Student: How can a nanobody grip a mostly loop-built site where aromatic and aliphatic side chains mingle with charged ones? The target is a glucose/sorbosone dehydrogenase domain-containing protein from Pseudomonadota.

Target sequence: MTTATDSKQTISDLNNLIEIDVATGATREFASGLRNPVGLDWEPGTGALWAVVNERDELGSDLVPDYLTSVRRGAFYGWPYSYYGQHVDTRVSRQKPELVARAVSPDFALGAHVAPLGLAFNNSTVAGFAEGAFVGLHGSWNRRPLNGYEVVFVPFTDGRPSGPIRVVLSGFVDAEGNARGRPVGVSLDGRGGLLVADDVGNSVWRVTTAHNLADSVPIMAEEQLNE

Starting nanobody: QVQLQESGGGSVQAGGSLRLSCVASGSIFRIIEMDWYRQAPGKQRELVAGIFGIVNIDYGDFVKGRFTISRDNAKNTVYLQMDSLKPEDTAVYYCAALAMISINDVKDYWGHGTQVTVSS

Backbone model:
Amino acid sequence: MTTATDSKQTISDLNNLIEIDVATGATREFASGLRNPVGLDWEPGTGALWAVVNERDELGSDLVPDYLTSVRRGAFYGWPYSYYGQHVDTRVSRQKPELVARAVSPDFALGAHVAPLGLAFNNSTVAGFAEGAFVGLHGSWNRRPLNGYEVVFVPFTDGRPSGPIRVVLSGFVDAEGNARGRPVGVSLDGRGGLLVADDVGNSVWRVTTAHNLADSVPIMAEEQLNE
Amino acid sequence: QVQLQESGGGSVQAGGSLRLSCVASGSIFRIIEMDWYRQAPGKQRELVAGIFGIVNIDYGDFVKGRFTISRDNAKNTVYLQMDSLKPEDTAVYYCAALAMISINDVKDYWGHGTQVTVSS
Repeated sequence: MTTATDSKQTISDLNNLIEIDVATGATREFASGLRNPVGLDWEPGTGALWAVVNERDELGSDLVPDYLTSVRRGAFYGWPYSYYGQHVDTRVSRQKPELVARAVSPDFALGAHVAPLGLAFNNSTVAGFAEGAFVGLHGSWNRRPLNGYEVVFVPFTDGRPSGPIRVVLSGFVDAEGNARGRPVGVSLDGRGGLLVADDVGNSVWRVTTAHNLADSVPIMAEEQLNE
Repeated sequence: QVQLQESGGGSVQAGGSLRLSCVASGSIFRIIEMDWYRQAPGKQRELVAGIFGIVNIDYGDFVKGRFTISRDNAKNTVYLQMDSLKPEDTAVYYCAALAMISINDVKDYWGHGTQVTVSS
């Protein structure tokens, strides 16, 4: 979130992040080589911009990791020529070895095909979760077993990832392997809860502690009933 | 489904200038990179200049400040301004693009080329 004196904002533009001066409409490239950055947020301790990024398909069930990374002005993250830093994608016919040599490795692998769409840093308001980031994992369609379909927490220490993923909200895939929901966006509600948008379930969930979906009541369904 | 059309080639005396244009058309989701390559008879195709994204520009070593690449994203057009031309710049100049057809599908496209002839 920008201050009243800062007219610049950063947004996703499919394969890069661009900086827009909202007063003038002027644009400039902030970062490049990001294959489909979706969730963006500012890490509260350092002020650094972070993104969750959906990587390319068709390199097998274990490649390429979708990731969470800090984003530096002017940095290049490899797409389409390389993945997860400097791992060359040999399927690209025209190669750019000098550009790939400058590719930045992402900070944290979320896993292949998990499809991270939502990102929100915990600002000490959601009990049970310390410094770190909530990530909405929309989930795979192109692997077995299905991957993602959860909201997870990435713990941070001193503004950097510091431990393994912890599950926050689960139960979106039933025992038969069918999706009954898929997380999209996540946001803090300012009252100790995490809001989770669910496009397949057509619902919004409110989470205060780690839960399976069966133990939660969707906010959108309650709102429709009280209309 | 993407087509690249070069124009602006021709004959010029040494020391002269030419401006090449390349227009991309067809079913394009996003153009990632647009480049100029050249190929002289009996030689391998070599990069002249390329633009990746908005700001990343590469030039072949032989250019030595004589050529300038630019693009007009609104028109899906890339330009090559060639100044101080030398006879060794004589070649067929090709436009090339890496383009997204969809979020998951990146393809490489080449134009038919335009002849540049520099006489001494």

Tutor: It must cover greasy surface without leaving buried charges unpartnered. All structures and binding effects here come from computation, not measurement. Numbering is sequential along each chain, not antibody-style. Each variant mutates the best design so far, and only improvements carry forward.

Student: What happens with glutamate in place of both Asp35 and Asp108?

Tutor: Both aspartates form salt bridges with target Arg94; Asp35 also pairs with target Lys96, and Asp108 hydrogen-bonds to target Ser93. Predicted affinity decreases sharply, with no reliable pose. Charge is preserved, so the extra length may be responsible.

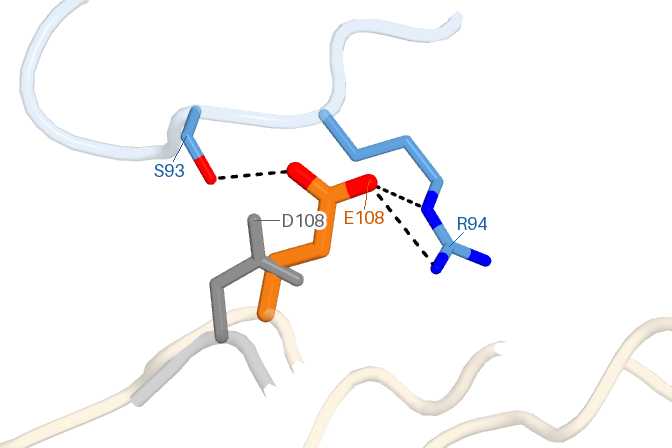
Glutamate in place of Asp108 near target Ser93 and Arg94, with the old side chain gray, the new orange and target residues blue. The close-ups each come from a single predicted structure, whose polar contacts are dashed; the discussion ignores those that don't recur across predictions.

Student: And isoleucine in place of Phe29, tyrosine of Arg30, lysine of Ile54 and glutamate of Ala96?

Tutor: Phe29 and Arg30 rest on target Leu14, with Arg30 also bridging to Asp13. Ile54 meets target Glu29, and Ala96 grazes target Arg94. This variant is predicted to bind far worse. No dependable pose emerges to explain why.

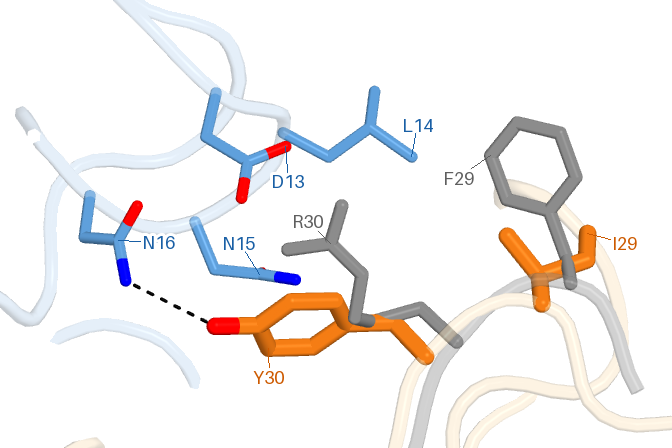
Tyrosine in place of Arg30 and isoleucine of Phe29, near target Asp13 and Leu14.

Student: What about isoleucine in place of Phe52 and serine of Asn56?

Tutor: In CDR2, Phe52 lies against target Phe76, Pro80, Tyr81 and Leu99, while Asn56 hydrogen-bonds to Arg102. Predicted affinity barely changes. Ile52 touches target Tyr81, Lys96 and Leu99, and Ser56 loses the hydrogen bond. Binder Val55 now reaches target Phe76, perhaps compensating.

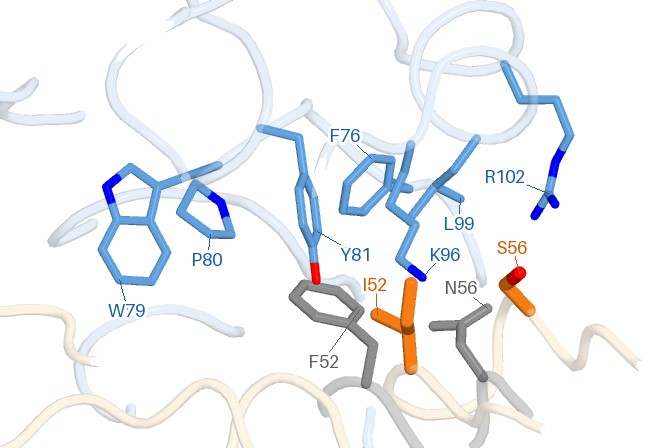
Isoleucine in place of Phe52 and serine of Asn56, near target Tyr81, Leu99 and Arg102.

Student: Tyrosine in place of Phe29, with glutamine in place of Asn104?

Tutor: Phe29 contacts target Leu14, and Asn104 hydrogen-bonds to target Arg35. Predicted affinity is lower, and the pose is uncertain. Either the added hydroxyl or the longer amide might fit poorly.

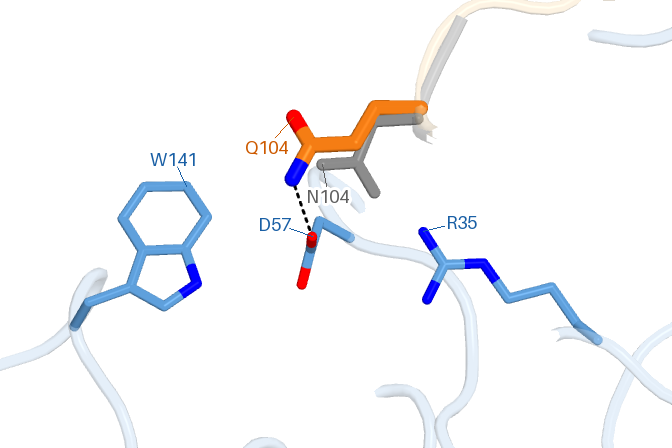
Glutamine in place of Asn104, near target Arg35, Asp57 and Trp141.

Student: How do lysine in place of Arg30 and glutamate of Asp58 fare?

Tutor: Arg30 engages target Asp13 by salt bridge and backbone hydrogen bond; Asp58 only brushes target Lys96. Predicted affinity stays about level. Lys30 retains just the hydrogen bond. Glu58 pairs with target Lys96 but approaches the like-charged Glu98, so gains and losses may cancel.

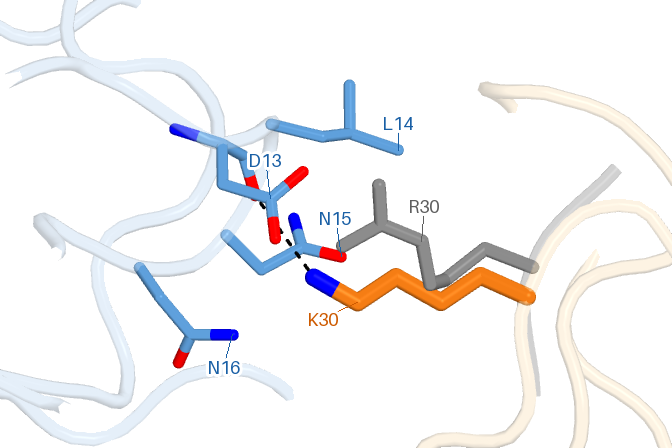
Lysine in place of Arg30, near target Asp13 and Leu14.

Student: Leucine in place of Phe29 and serine of Val55?

Tutor: Phe29 sits on target Leu14, and Val55 hardly reaches target Glu29. Predicted affinity increases, making this the best design so far. Leu29 keeps its contact, while Ser55 has no steady partner. Binder Arg30 and Met100 gain target Asn15, and binder Phe52 leaves the aromatic patch for Lys96. Subtle reseating may help, though neither mutation is isolated.

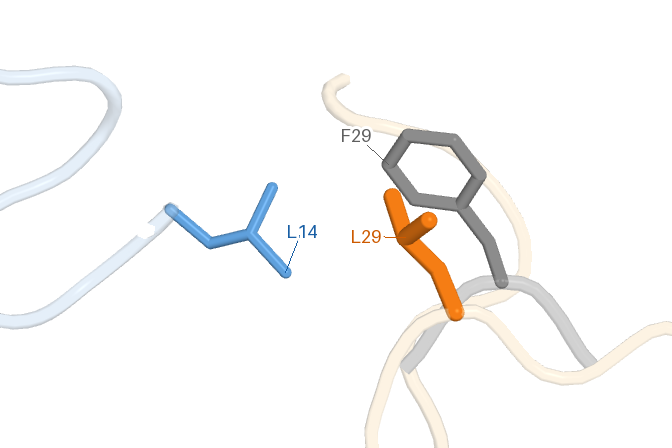
Leucine in place of Phe29, beside target Leu14.

Student: Valine in place of Phe52 and glycine of Ile54?

Tutor: Phe52 now touches target Lys96 and Leu99; Ile54 touches Glu29. The pair is predicted to boost binding and carries forward. Val52 keeps both partners and adds target Tyr81, while Gly54 makes no lasting contact. Less bulk may let CDR2 settle more comfortably.

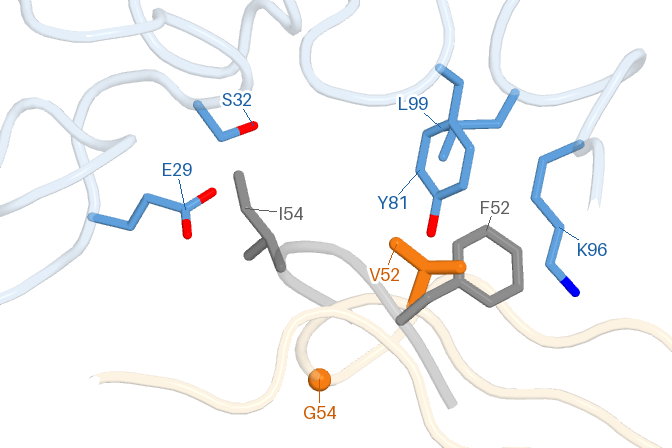
Valine in place of Phe52 and glycine of Ile54, near target Glu29, Tyr81, Lys96 and Leu99.

Student: Serine in place of Arg30, and leucine in place of Met100, Ile103 and Val106?

Tutor: Arg30 engages target Asp13, Leu14 and Asn15. In CDR3, Met100 covers target Leu14, Asn15 and Trp79, Ile103 skims Leu14 and Asn36, and Val106 meets Trp79. Predicted affinity is higher, so all four stay.

Ser30 keeps only the hydrogen bond to target Asn15. Leu100 covers target Leu14 and Trp79, Leu103 contacts Leu14 and hydrogen-bonds through its backbone to Arg35, and Leu106 reaches Pro80 and Val92. Binder Gly54 and Ser55 also hydrogen-bond to target Glu29. Together these gains plausibly outweigh the lost salt bridge.

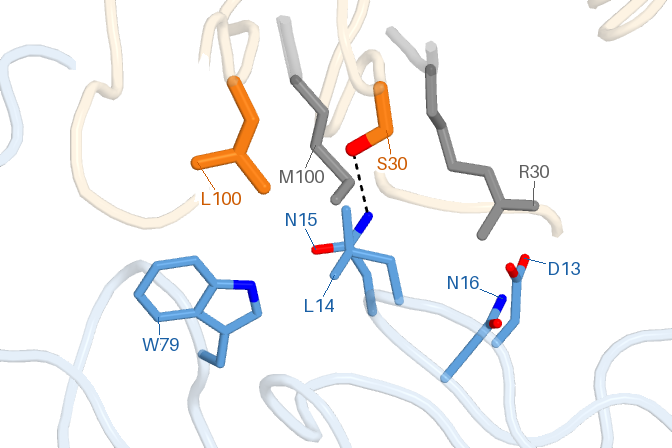
Serine in place of Arg30 and leucine of Met100, near target Asp13, Leu14, Asn15 and Trp79.

Student: Tyrosine in place of Asp35 and glutamate of Asp108?

Tutor: Both aspartates pair with target Arg94, and Asp35 with Lys96 too. Predicted affinity decreases steeply. Tyr35 merely leans on target Arg94, and Glu108 hydrogen-bonds to Ser93. Binder Asp58 picks up target Arg94, but apparently cannot replace three lost salt bridges.

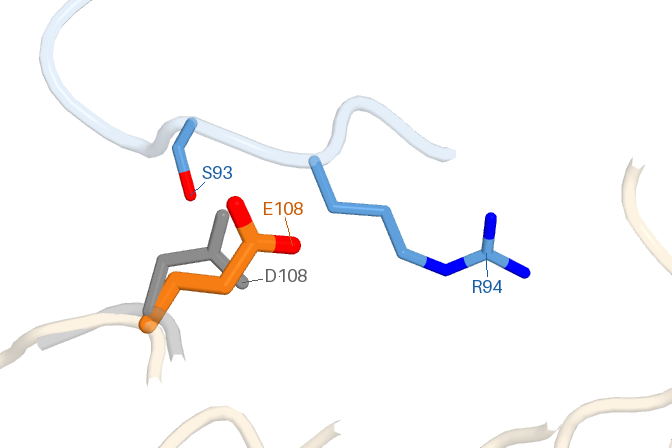
Glutamate in place of Asp108, beside target Ser93 and Arg94.

Student: Phenylalanine in place of Leu29 and Ser55, tyrosine of Leu100 and isoleucine of Tyr109?

Tutor: Both leucines touch target Leu14, and Leu100 also Trp79. Ser55 hydrogen-bonds to target Glu29, and Tyr109 grazes Arg94. These mutations are predicted to diminish binding greatly. All three new rings make contact, and Tyr100 hydrogen-bonds to target Arg35, but Ile109 has no steady partner. Binder residues 55, 103 and 104 each lose a hydrogen bond, perhaps through crowding.

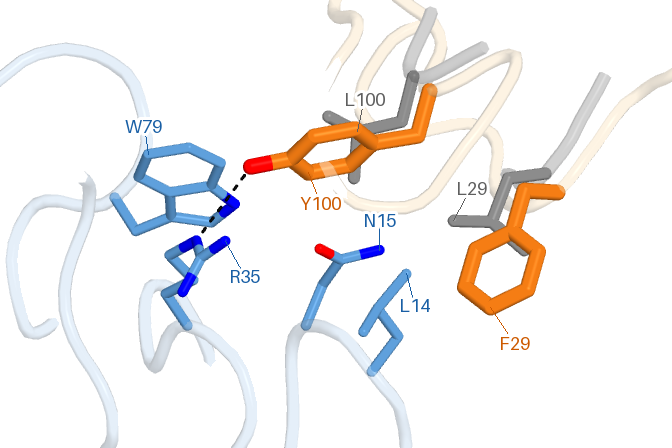
Tyrosine in place of Leu100 and phenylalanine of Leu29, near target Leu14, Arg35 and Trp79.

Student: Methionine in place of Ile32 and glutamine of Asn104?

Tutor: Ile32 rests against target Asn15 and Pro80; Asn104 hydrogen-bonds to Arg35 and Asp57. The variant is predicted to bind worse. Met32 adds target Trp79, but Gln104 loses Arg35. The shorter amide may bridge its two partners better.

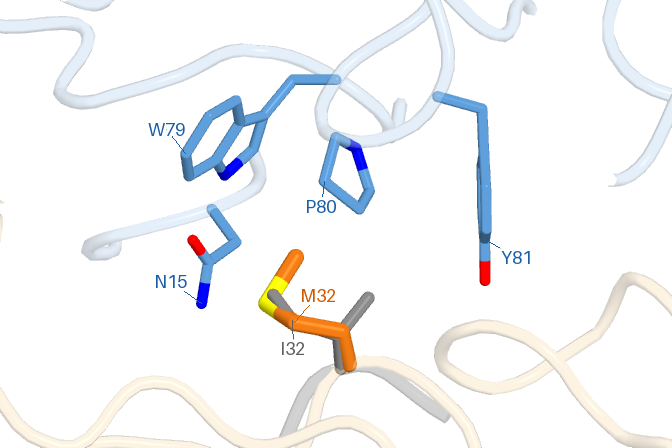
Methionine in place of Ile32, near target Asn15, Trp79 and Pro80.

Student: Isoleucine in place of Leu29, tryptophan of Glu33, and tyrosine of Asn56 and Asp108?

Tutor: Leu29 touches target Leu14. Glu33 bonds with target Tyr81 and Lys96, Asn56 with Ser32 and Arg102, and Asp108 with Arg94. Predicted affinity is much lower, without a trustworthy pose. Replacing three polar anchors with large rings probably costs both charge pairing and fit.

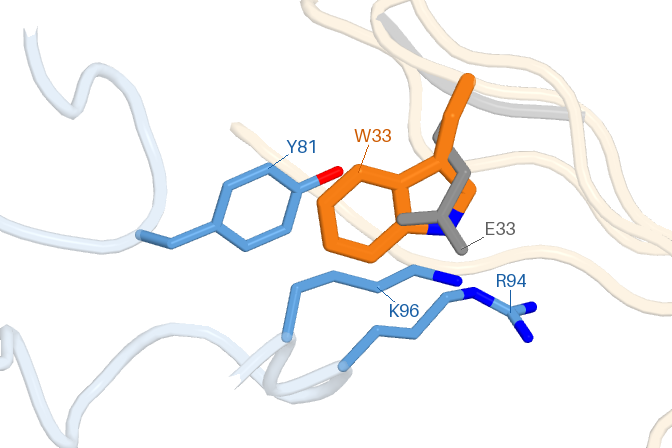
Tryptophan in place of Glu33, laid onto the earlier design's pose near target Tyr81, Arg94 and Lys96.

Student: Glycine in place of Ser30 and asparagine of Leu98?

Tutor: Ser30 hydrogen-bonds to target Asn15, and Leu98 presses against Tyr81. Predicted affinity decreases markedly. Both replacements barely reach the target, so losing the hydrogen bond, the nonpolar cover or both may explain it.

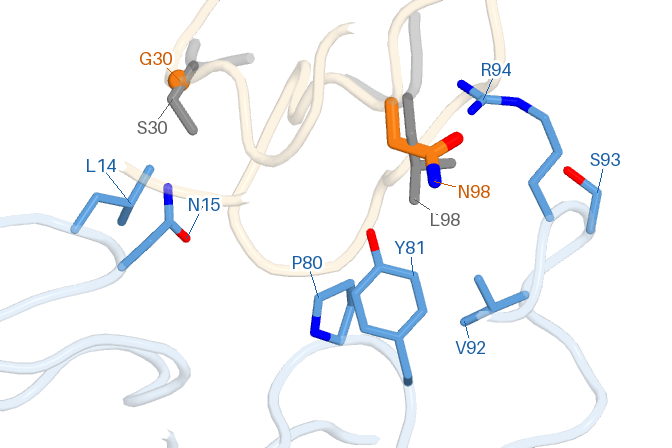
Asparagine in place of Leu98 and glycine of Ser30, near target Asn15 and Tyr81.

Student: Asparagine in place of Ser30, Asp58 and Asp108, with serine in place of Leu98?

Tutor: Ser30 bonds to target Asn15, Leu98 covers Tyr81, and the aspartates pair with Lys96 and Arg94, respectively. Predicted affinity is far lower. Asn30 keeps its bond, and Ser98 and Asn108 hydrogen-bond to target Arg94, but Asn58 scarcely reaches Lys96. Neutral hydrogen bonds seem poor compensation for two salt bridges and the leucine's packing.

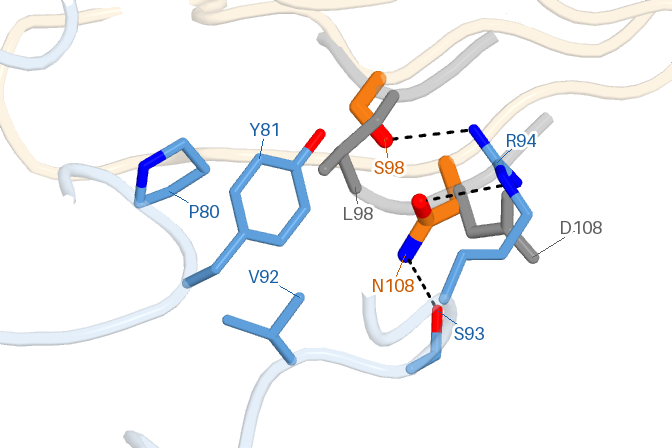
Serine in place of Leu98 and asparagine of Asp108, near target Tyr81, Ser93 and Arg94.

Student: Aspartate in place of Glu33, threonine of Asn56 and Asp108, and tyrosine of Leu98?

Tutor: Glu33 engages target Tyr81 and Lys96, Asn56 bonds to Ser32 and Arg102, Asp108 pairs with Arg94, and Leu98 meets Tyr81. The combination is predicted to diminish binding. Tyr98 packs widely and hydrogen-bonds to target Ser93. However, Asp33 switches from target Lys96 to Arg94, Thr56 loses Arg102, and Thr108 offers Arg94 only a hydrogen bond. Those changes may outweigh the extra packing.

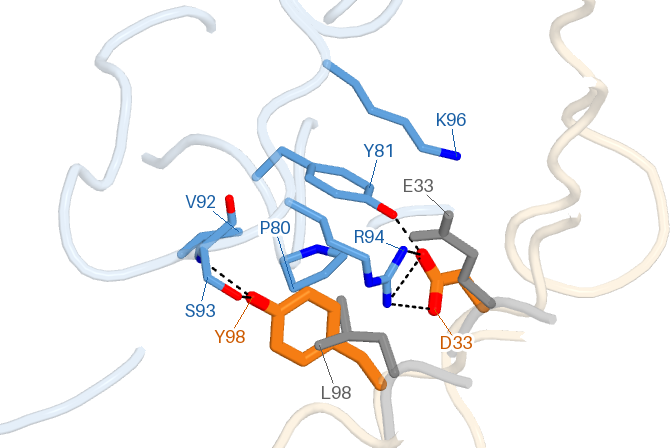
Tyrosine in place of Leu98 and aspartate of Glu33, near target Tyr81, Ser93, Arg94 and Lys96.

Student: Which design is best overall?

Tutor: The one combining Leu29, Ser30, Val52, Gly54, Ser55, Leu100, Leu103 and Leu106. It is predicted to bind far better than the start, with moderate confidence in its interface.

Final sequence: QVQLQESGGGSVQAGGSLRLSCVASGSILSIIEMDWYRQAPGKQRELVAGIVGGSNIDYGDFVKGRFTISRDNAKNTVYLQMDSLKPEDTAVYYCAALALISLNDLKDYWGHGTQVTVSS

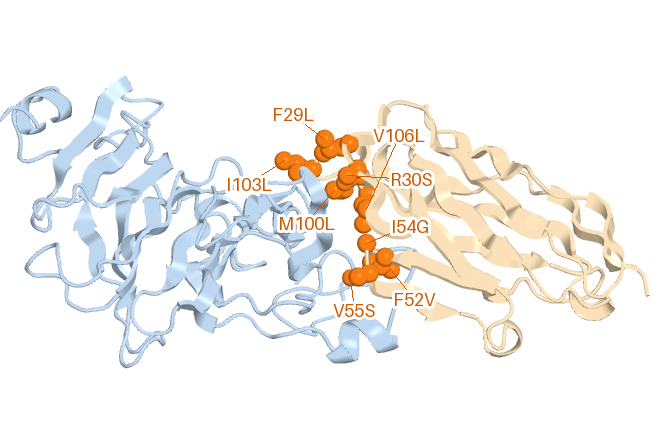
The final complex, with target pale blue, binder pale orange and side chains differing from the start as orange spheres.

Student: What does this target want from a binder?

Tutor: The predictions favor binder acids at 33, 35, 58 and 108 facing target Arg94 and Lys96, especially aspartate at 35 and 108. They favor aliphatic side chains at binder positions 29, 32, 52, 98, 100, 103 and 106, covering target Leu14, Trp79, Pro80, Tyr81 and Val92. Around these, the binder's Ser30, Gly54, Ser55, Asn56 and Asn104 supply hydrogen bonds with little bulk.

They disfavor removing those acids, putting small polar residues at 98, lengthening Asn104 or crowding the interface with rings. Because the mutations come in groups, each single-position preference remains an inference.